Target, a DUF1934 domain-containing protein from Oscillospiraceae: MKEDYLIRIKGVQESEGEENEVELMTRGSFVQRGGSYYITYRETEATGYDGCTTTVKLDKAGTVSMLRFGPAPSQLVIEKGRRHICHYDTGHGAITMGIAADEIIADLSDRGGSLRFSYNLDINSSPFSKNTVNITVREA

Starting binder, a nanobody (both chains numbered sequentially): QVQLVESGGGLVQAGGSLRLSCAASGSILSNYSTGWYRQAPGKQRELVAAIISDGIKIYADSVKGRFTLSRDNAKNTVYLQMNSLKPEDTAVYYCNVLIKEAYWGQGTQVTVSS

In silico complex, binder last:
């Protein structure tokens, strides 16, 4: 809604011995509600999700949800100790993504802070990548 | 199984108003993210407004201040109040609910004449 925060998102993907890094600095929203934190920003072509609005939710249990609101909306749930499944329609058939959390470290308050999480991604049960996301949030 | 039915589309003059409804067949809307998307001819489907299960609302920049999303959990229905309509708002409007995957309605046509 209101874009009163400066949000820095750094994503690192490691796959087959190669590492790819994407960084976005953008204005967005940060909301604390019911013990959960919500970070919302628009994606760009550089992140691979052009045309999407993304919300990263950290709930009271420390579980992270990444919701993408775009042409093909999706939700990834990153929870320690549980592998979650996300189905994605490619237009040529559906793929099943498995998400297994490795690390979730949060230092967020009503004024912002940081959130770091990593997860292993598999596609149709075949290992694909390890992903690390670092987000910082501060008042703009 | 989740079934979504959009209604309330139609033809309206610029500056006018319409209210879209999305009725769900299951008792689900309070528990999941749901929203409205639109697709104009030759364009990619885009977010109009979404509500997360906790009541957080997200609006596309092009509709902020003109469109209002609301949810009636007792009726299992999501509404989109569209005011100050412009010809650029002409599109097929879809509602969806996001569980492990997106479920879509059939769409309702909104045409805004100048």
């Amino acid at each position: 809604m209101k874009e009163d925060y400066l949000i820095r998102i750094k994503g690192v993907q490691e796959s087959e011995g190669e590492e790819n890094e994407v960084e976005l600095m953008t204005r967005g929203s940060f909301v604390q509600r019911g013990g959960s934190y919500y970070i919302t920003y628009r994606e760009t072509e550089a992140t691979g999700y052009d045309g999407c609005t993304t919300t990263v939710k950290l709930d009271k249990a420390g579980t992270v949800s990444m919701l993408r609101f775009g042409p093909a909306p999706s939700q990834l749930v990153i929870e320690k100790g549980r592998r979650h499944i996300c189905h994605y329609d490619t237009g040529h058939g559906a793929i099943t993504m498995g998400i297994a959390a490795d690390e979730i470290i949060a230092d967020l308050s009503d004024r912002g802070g940081s959130l770091r999480f990593s997860y292993n991604l598999d596609i149709n049960s075949s290992p694909f990548s390890k992903n690390t996301v670092n987000i910082t949030v501060r008042e703009a | 199984q989740v079934q979504l039915v959009e209604s309330g589309g139609g033809l309206v003059q610029a500056g006018g108003s319409l209210r879209l409804s999305c009725a769900a067949s299951g008792s689900i809307l309070s528990n999941y993210s749901t929203g409205w998307y639109r697709q104009a001819p030759g364009k990619q489907r885009e977010l109009v407004a979404a509500i997360i299960s906790d009541g957080i609302k997200i609006y596309a920049d092009s509709v902020k201040g003109r469109f209002t999303l609301s949810r009636d959990n007792a009726k299992n229905t999501v509404y989109l109040q569209m005011n100050s309509l412009k010809p650029e708002d002409t599109a097929v409007y879809y509602c969806n609910v996001l569980i492990k995957e997106a479920y879509w309605g059939q769409g309702t046509q909104v045409t805004v004449s100048s």

The site lay mainly on the target's strands. It included aromatic Y38 and F69, basic R33, R42 and K57, and a loop carrying G70 and P73. The nanobody approached it with CDR2, CDR3 and part of its framework. All structures and outcomes here were predicted by a model and remain untested by experiment. Each design was built from, and compared with, the incumbent, the best design up to that point.

## Design 1: K100S/E101R

K100S/E101R, in CDR3, gave a better predicted binder and became the incumbent. Both original residues had only grazed the target around H87. Now the binder's S100 made a backbone-to-backbone hydrogen bond with H87, and its R101 lay against that histidine. Closer pairing with this strand probably helped, though neither replacement was tested alone.

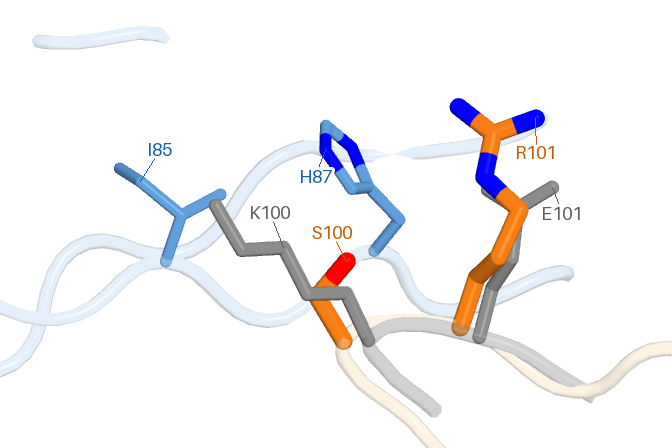
K100S/E101R near target I85 and H87, with old side chains in gray, new ones in orange and target residues in blue. These views use one predicted model apiece and draw its polar contacts as dashes; some don't hold up in repeat predictions, and the text doesn't count them.

## Design 2: I52L/S100A

With I52L/S100A, predicted binding was far poorer, and the incumbent stayed. The binder's I52 in CDR2 had nestled against target Y38, T55 and F69, while S100 had bonded to H87. The new complex could not be modelled reliably, so the contacts offered no explanation, although leucine branches differently from isoleucine and may have fitted less well.

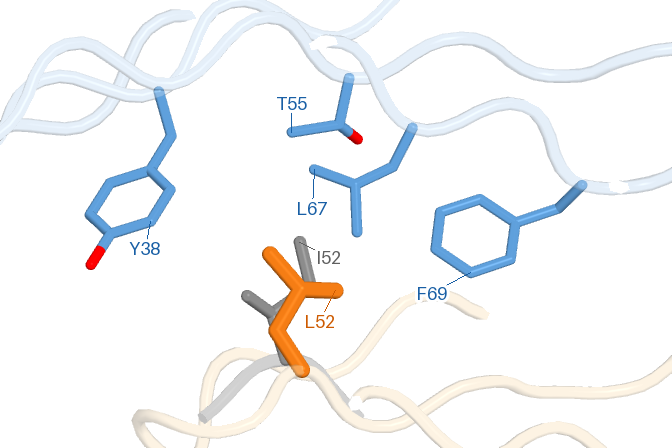
I52L beside target Y38, T55, L67 and F69.

## Design 3: D54E/I58S

D54E/I58S, both in CDR2, made a much poorer predicted binder and was dropped. The longer glutamate kept a backbone hydrogen bond to target R33 but lost aspartate's hold on Y38 and salt bridge to K57. Serine surrendered isoleucine's nonpolar contact with target F69. A new hydrogen bond from binder S53 to target Y38 apparently could not compensate.

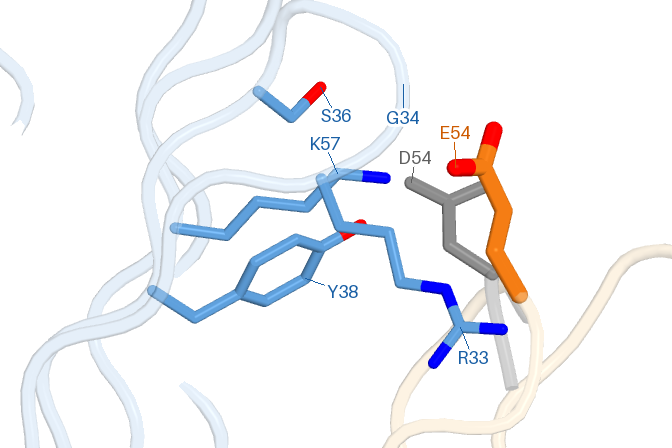
D54E near target R33, Y38 and K57.

## Design 4: G55Y/I56Q

The CDR2 pair G55Y/I56Q was a poorer predicted binder and was not kept. Backbone hydrogen bonds from binder positions 54 and 55 to target R33 disappeared, and the tyrosine merely brushed that arginine. Glutamine reached target V31 and Y38 but, unlike isoleucine, missed R33. Glycine permits unusual backbone angles, so removing it may have reshaped the turn.

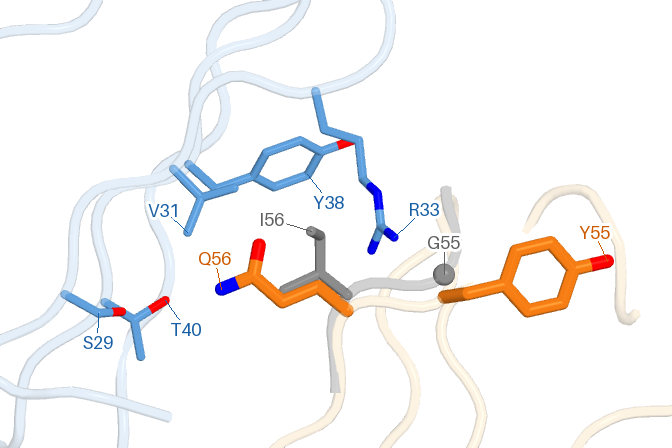
G55Y/I56Q near target V31, R33 and Y38.

## Design 5: D54G/R101E

A poorer predicted binder came from D54G/R101E, leaving the incumbent in place. Glycine preserved the backbone bond to target R33 but had no side chain to offer Y38 or K57. At binder position 101, the restored glutamate still lay against target H87. Losing the aspartate's interactions was the more visible cost, but the charge reversal could also have mattered.

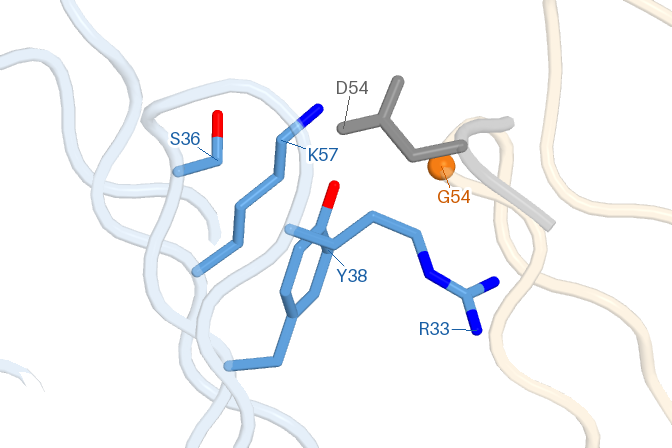
D54G near target R33, Y38 and K57.

## Design 6: S33L/L98N

S33L/L98N was rejected as a far poorer predicted binder. The binder's S33 in CDR1 had sat just within reach of target L67, F69 and Q75, and L98 in CDR3 had rested on P73 and S74. No trustworthy arrangement emerged afterwards. Crowding at 33 and added polarity at 98 were plausible causes, with no new contacts to confirm either.

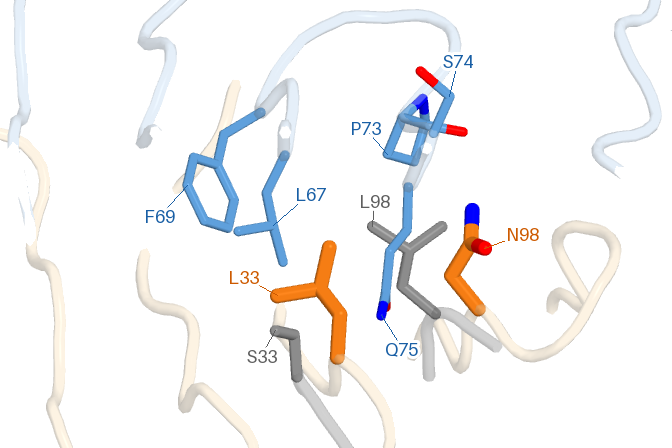
S33L/L98N near target L67, F69, P73, S74 and Q75.

## Design 7: S33A/S53D

S33A/S53D produced a better predicted binder and took over as incumbent. Alanine settled against target F69, which serine had only skimmed. In CDR2, the new aspartate turned a marginal contact with target K57 into a salt bridge, and took over the hydrogen bond and close contact with Y38 from binder D54. Both replacements seemed well matched: a methyl group beside an aromatic ring, and a carboxylate beside a lysine.

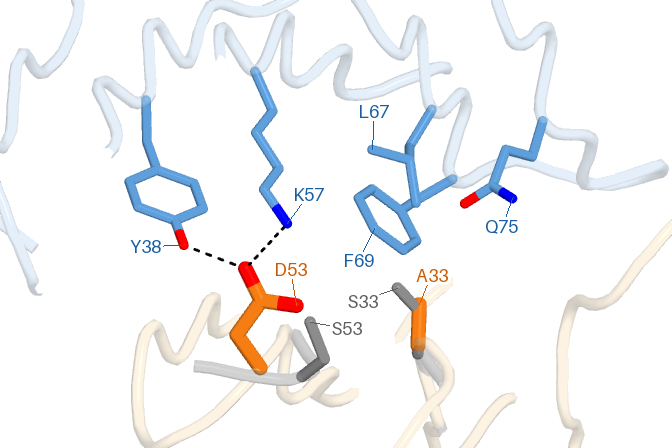
S33A/S53D near target Y38, K57, L67 and F69.

## Design 8: L98G/S100D

Predicted binding was poorer with L98G/S100D, which was discarded. Glycine abandoned leucine's contacts with target P73 and S74, and aspartate lost serine's backbone pairing with H87. Further away, binder D54 lost its backbone bond to target R33. CDR3 had let go in two places, and either could have accounted for the decline.

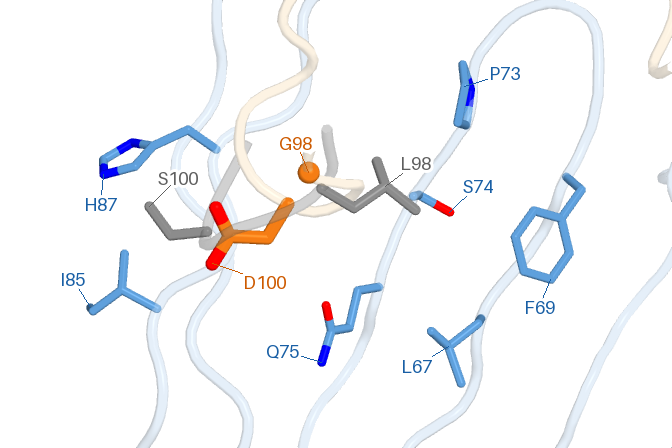
L98G/S100D near target P73, S74 and H87.

## Design 9: D53Y/N96V

D53Y/N96V yielded a poorer predicted binder, so the incumbent stood. Tyrosine lay against target Y38, K57 and Q75 and hydrogen-bonded to Q75, but gave up aspartate's salt bridge to K57 and hydrogen bond to Y38. In CDR3, valine met target P73 more fully than asparagine had. The added contact apparently did not repay the loss of well-matched polar interactions.

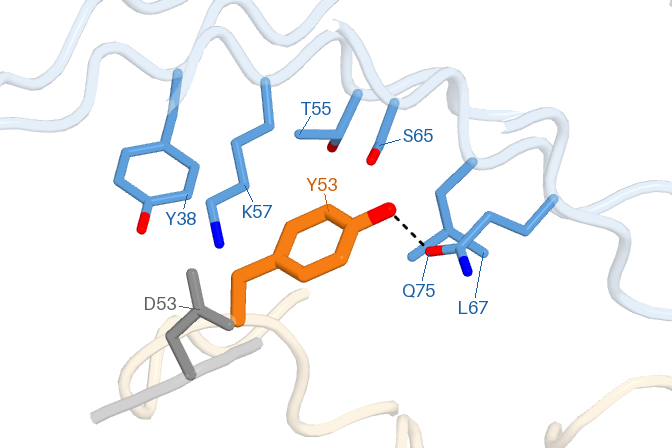
D53Y near target Y38, K57 and Q75.

## Design 10: D54L/S100K

The pair D54L/S100K was a much poorer predicted binder and went no further. Leucine only grazed target R33 and G34, and the backbone bond to R33 shifted from binder position 54 to G55. Lysine retained the backbone pairing with target H87, so that bond did not require serine. Removing an acid and adding a base may have been unfavorable against this basic site.

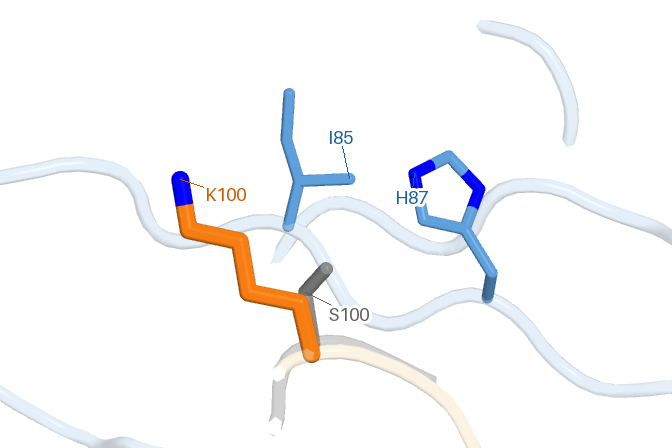
S100K beside target I85 and H87.

## Design 11: L98I/S100K

L98I/S100K also fell short of the incumbent, as a poorer predicted binder. Isoleucine met target P73 and S74 just as leucine had, lysine kept the bond to H87, and binder D54 even gained a salt bridge to target R33. These contacts did not explain the result.

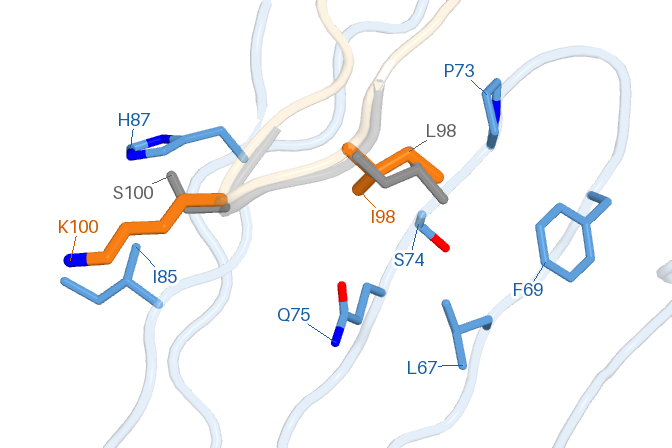
L98I/S100K near target P73, S74 and H87.

## Design 12: I99M/A102V

I99M/A102V, both in CDR3, was a better predicted binder and became the incumbent. Methionine, like isoleucine, hardly reached target Q75, but valine sat against P73 where alanine had made only glancing contact. Binder Y37 and L98 left that proline, Y37 hydrogen-bonded to the backbone of target G70, and binder A33 reached target L67. Valine's larger nonpolar surface may have reseated the interface, though methionine could have contributed indirectly.

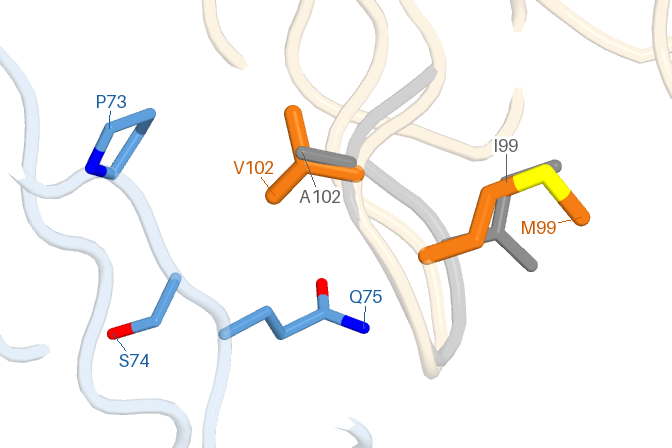
I99M/A102V near target P73, S74 and Q75.

## Design 13: D54N/L98F

Far poorer predicted binding followed D54N/L98F, and neither replacement was kept. Asparagine retained the backbone bond to target R33 and leaned on R33 and Y38, but carried no charge. Phenylalanine added target P73 to leucine's contacts with L67, F69 and S74. Meanwhile, binder Y37 lost target G70 and binder A33 lost target L67. Both the missing charge and a ring too bulky for its space were possible causes.

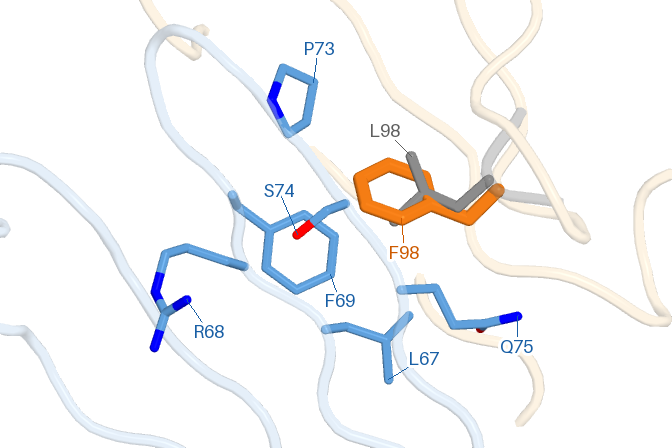
L98F near target L67, F69, P73 and S74.

## Design 14: G55E/I56N

G55E/I56N was about as good a predicted binder as the incumbent, which was retained. Glutamate formed a salt bridge with target R33, which glycine had scarcely reached, while asparagine kept isoleucine's contacts with V31 and Y38 but not R33. Binder D53 switched its salt bridge from target K57 to R33. Gains and losses seemed to cancel, and glycine at 55 was evidently not essential.

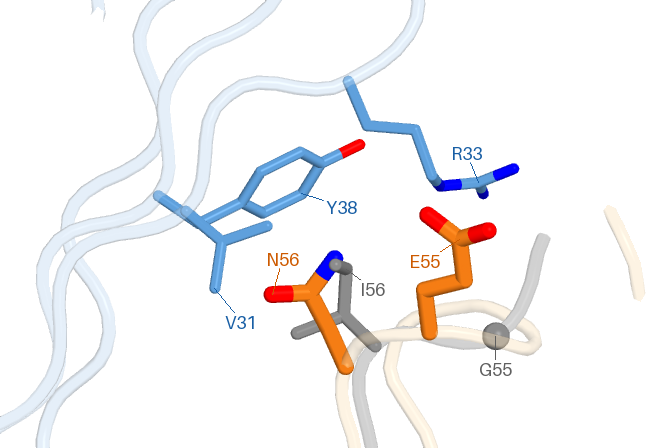
G55E/I56N near target V31, R33 and Y38.

## Design 15: A33F/I52F

A33F/I52F resulted in a poorer predicted binder and was set aside. The ring at binder position 33 extended alanine's contacts to target Y38 and K57, while the ring at 52 lost isoleucine's contact with L67. Binder Y37 lost its bond to target G70, and binder I58 left target T40. Two large rings on the same patch may have displaced their neighbors.

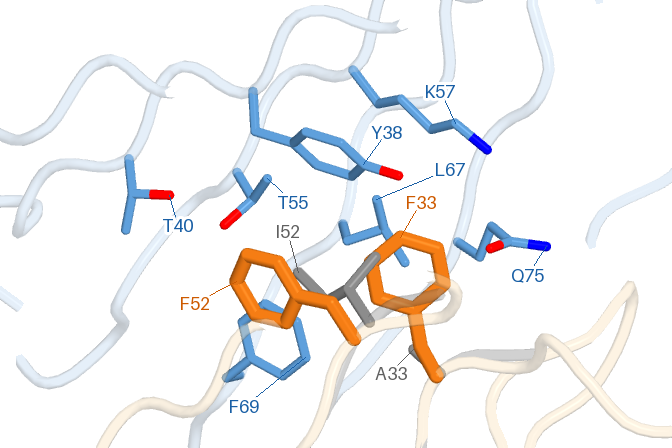
A33F/I52F near target Y38, K57, L67 and F69.

## Design 16: I52D/R101K

With I52D/R101K, the nanobody was a far poorer predicted binder, and the incumbent held. Isoleucine had covered target Y38, T55, L67 and F69, whereas aspartate only skimmed Y38. Binder D53 also lost its hydrogen bond to target Y38, which passed to binder D54. Lysine stayed against target H87 as arginine had, so a charge on the largely nonpolar patch was the likelier problem.

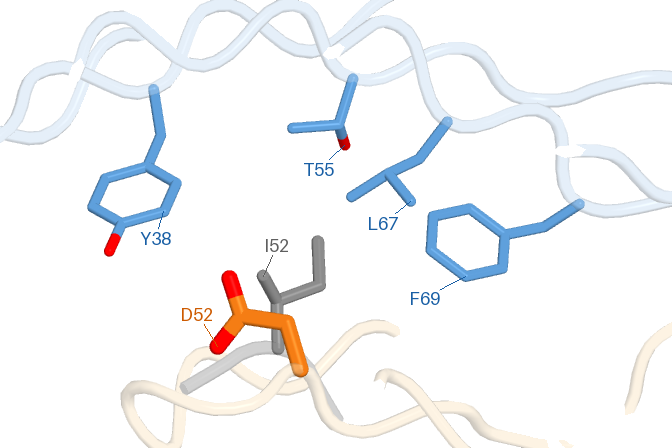
I52D beside target Y38, T55, L67 and F69.

## Design 17: I56M/L98F

I56M/L98F proved a poorer predicted binder and was not adopted. Methionine kept contact with target V31 and Y38 but lost R33. Phenylalanine traded target L67 for P73, and binder A33 came away from both L67 and F69. As in design 13, the larger ring may have disturbed the fit nearby, although it was never tested alone.

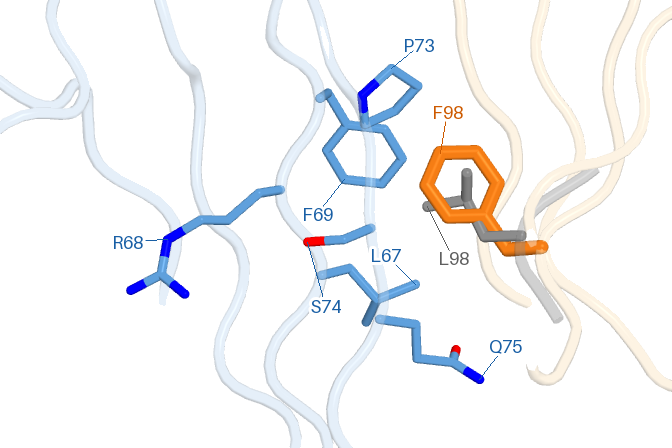
L98F near target L67, F69, P73 and S74.

## The final design

Design 12 was the best overall, carrying S33A/S53D/I99M/K100S/E101R/A102V. It was a far better predicted binder than the starting nanobody, with a confidently modelled interface.

Final sequence: QVQLVESGGGLVQAGGSLRLSCAASGSILSNYATGWYRQAPGKQRELVAAIIDDGIKIYADSVKGRFTLSRDNAKNTVYLQMNSLKPEDTAVYYCNVLMSRVYWGQGTQVTVSS

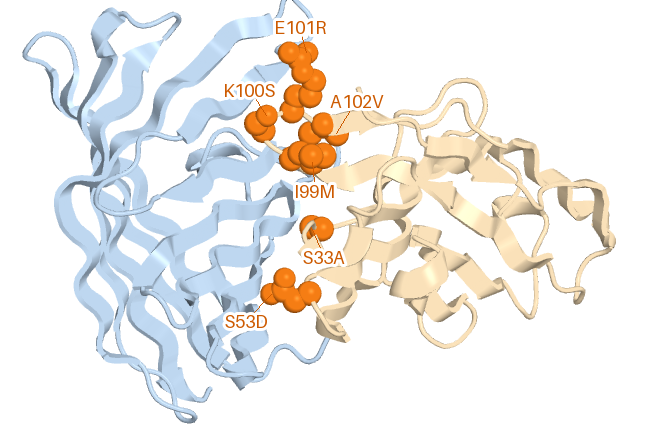
The final complex, with the target in pale blue, the binder in pale orange and side chains that differ from the start as orange spheres.

## What the target wanted

The predictions favored a snug nonpolar cover for target L67 and F69, supplied by binder A33, I52 and L98, with L47, A50 and I58 also meeting F69. Small alanine suited position 33. Every design that replaced I52 or L98 was a poorer predicted binder, even with an isomer, although each carried a second replacement.

Near target Y38, K57 and R33, the predictions favored short acidic side chains at binder positions 53 and 54, alongside I56. In CDR3, they favored S100 pairing through its backbone with target H87, R101 lying against that histidine, and V102 joining framework W104 on target P73. Binder Y37, bonded to target G70, and binder D61, paired with target R42, added framework support.

The replacements to avoid, on this modelled evidence, were bulky residues at binder positions 33, 52 and 98, polar or charged residues on the nonpolar patch, and loss of either aspartate in CDR2. Extra contact was no guarantee of better predicted binding when it came at the expense of a neighbor's fit.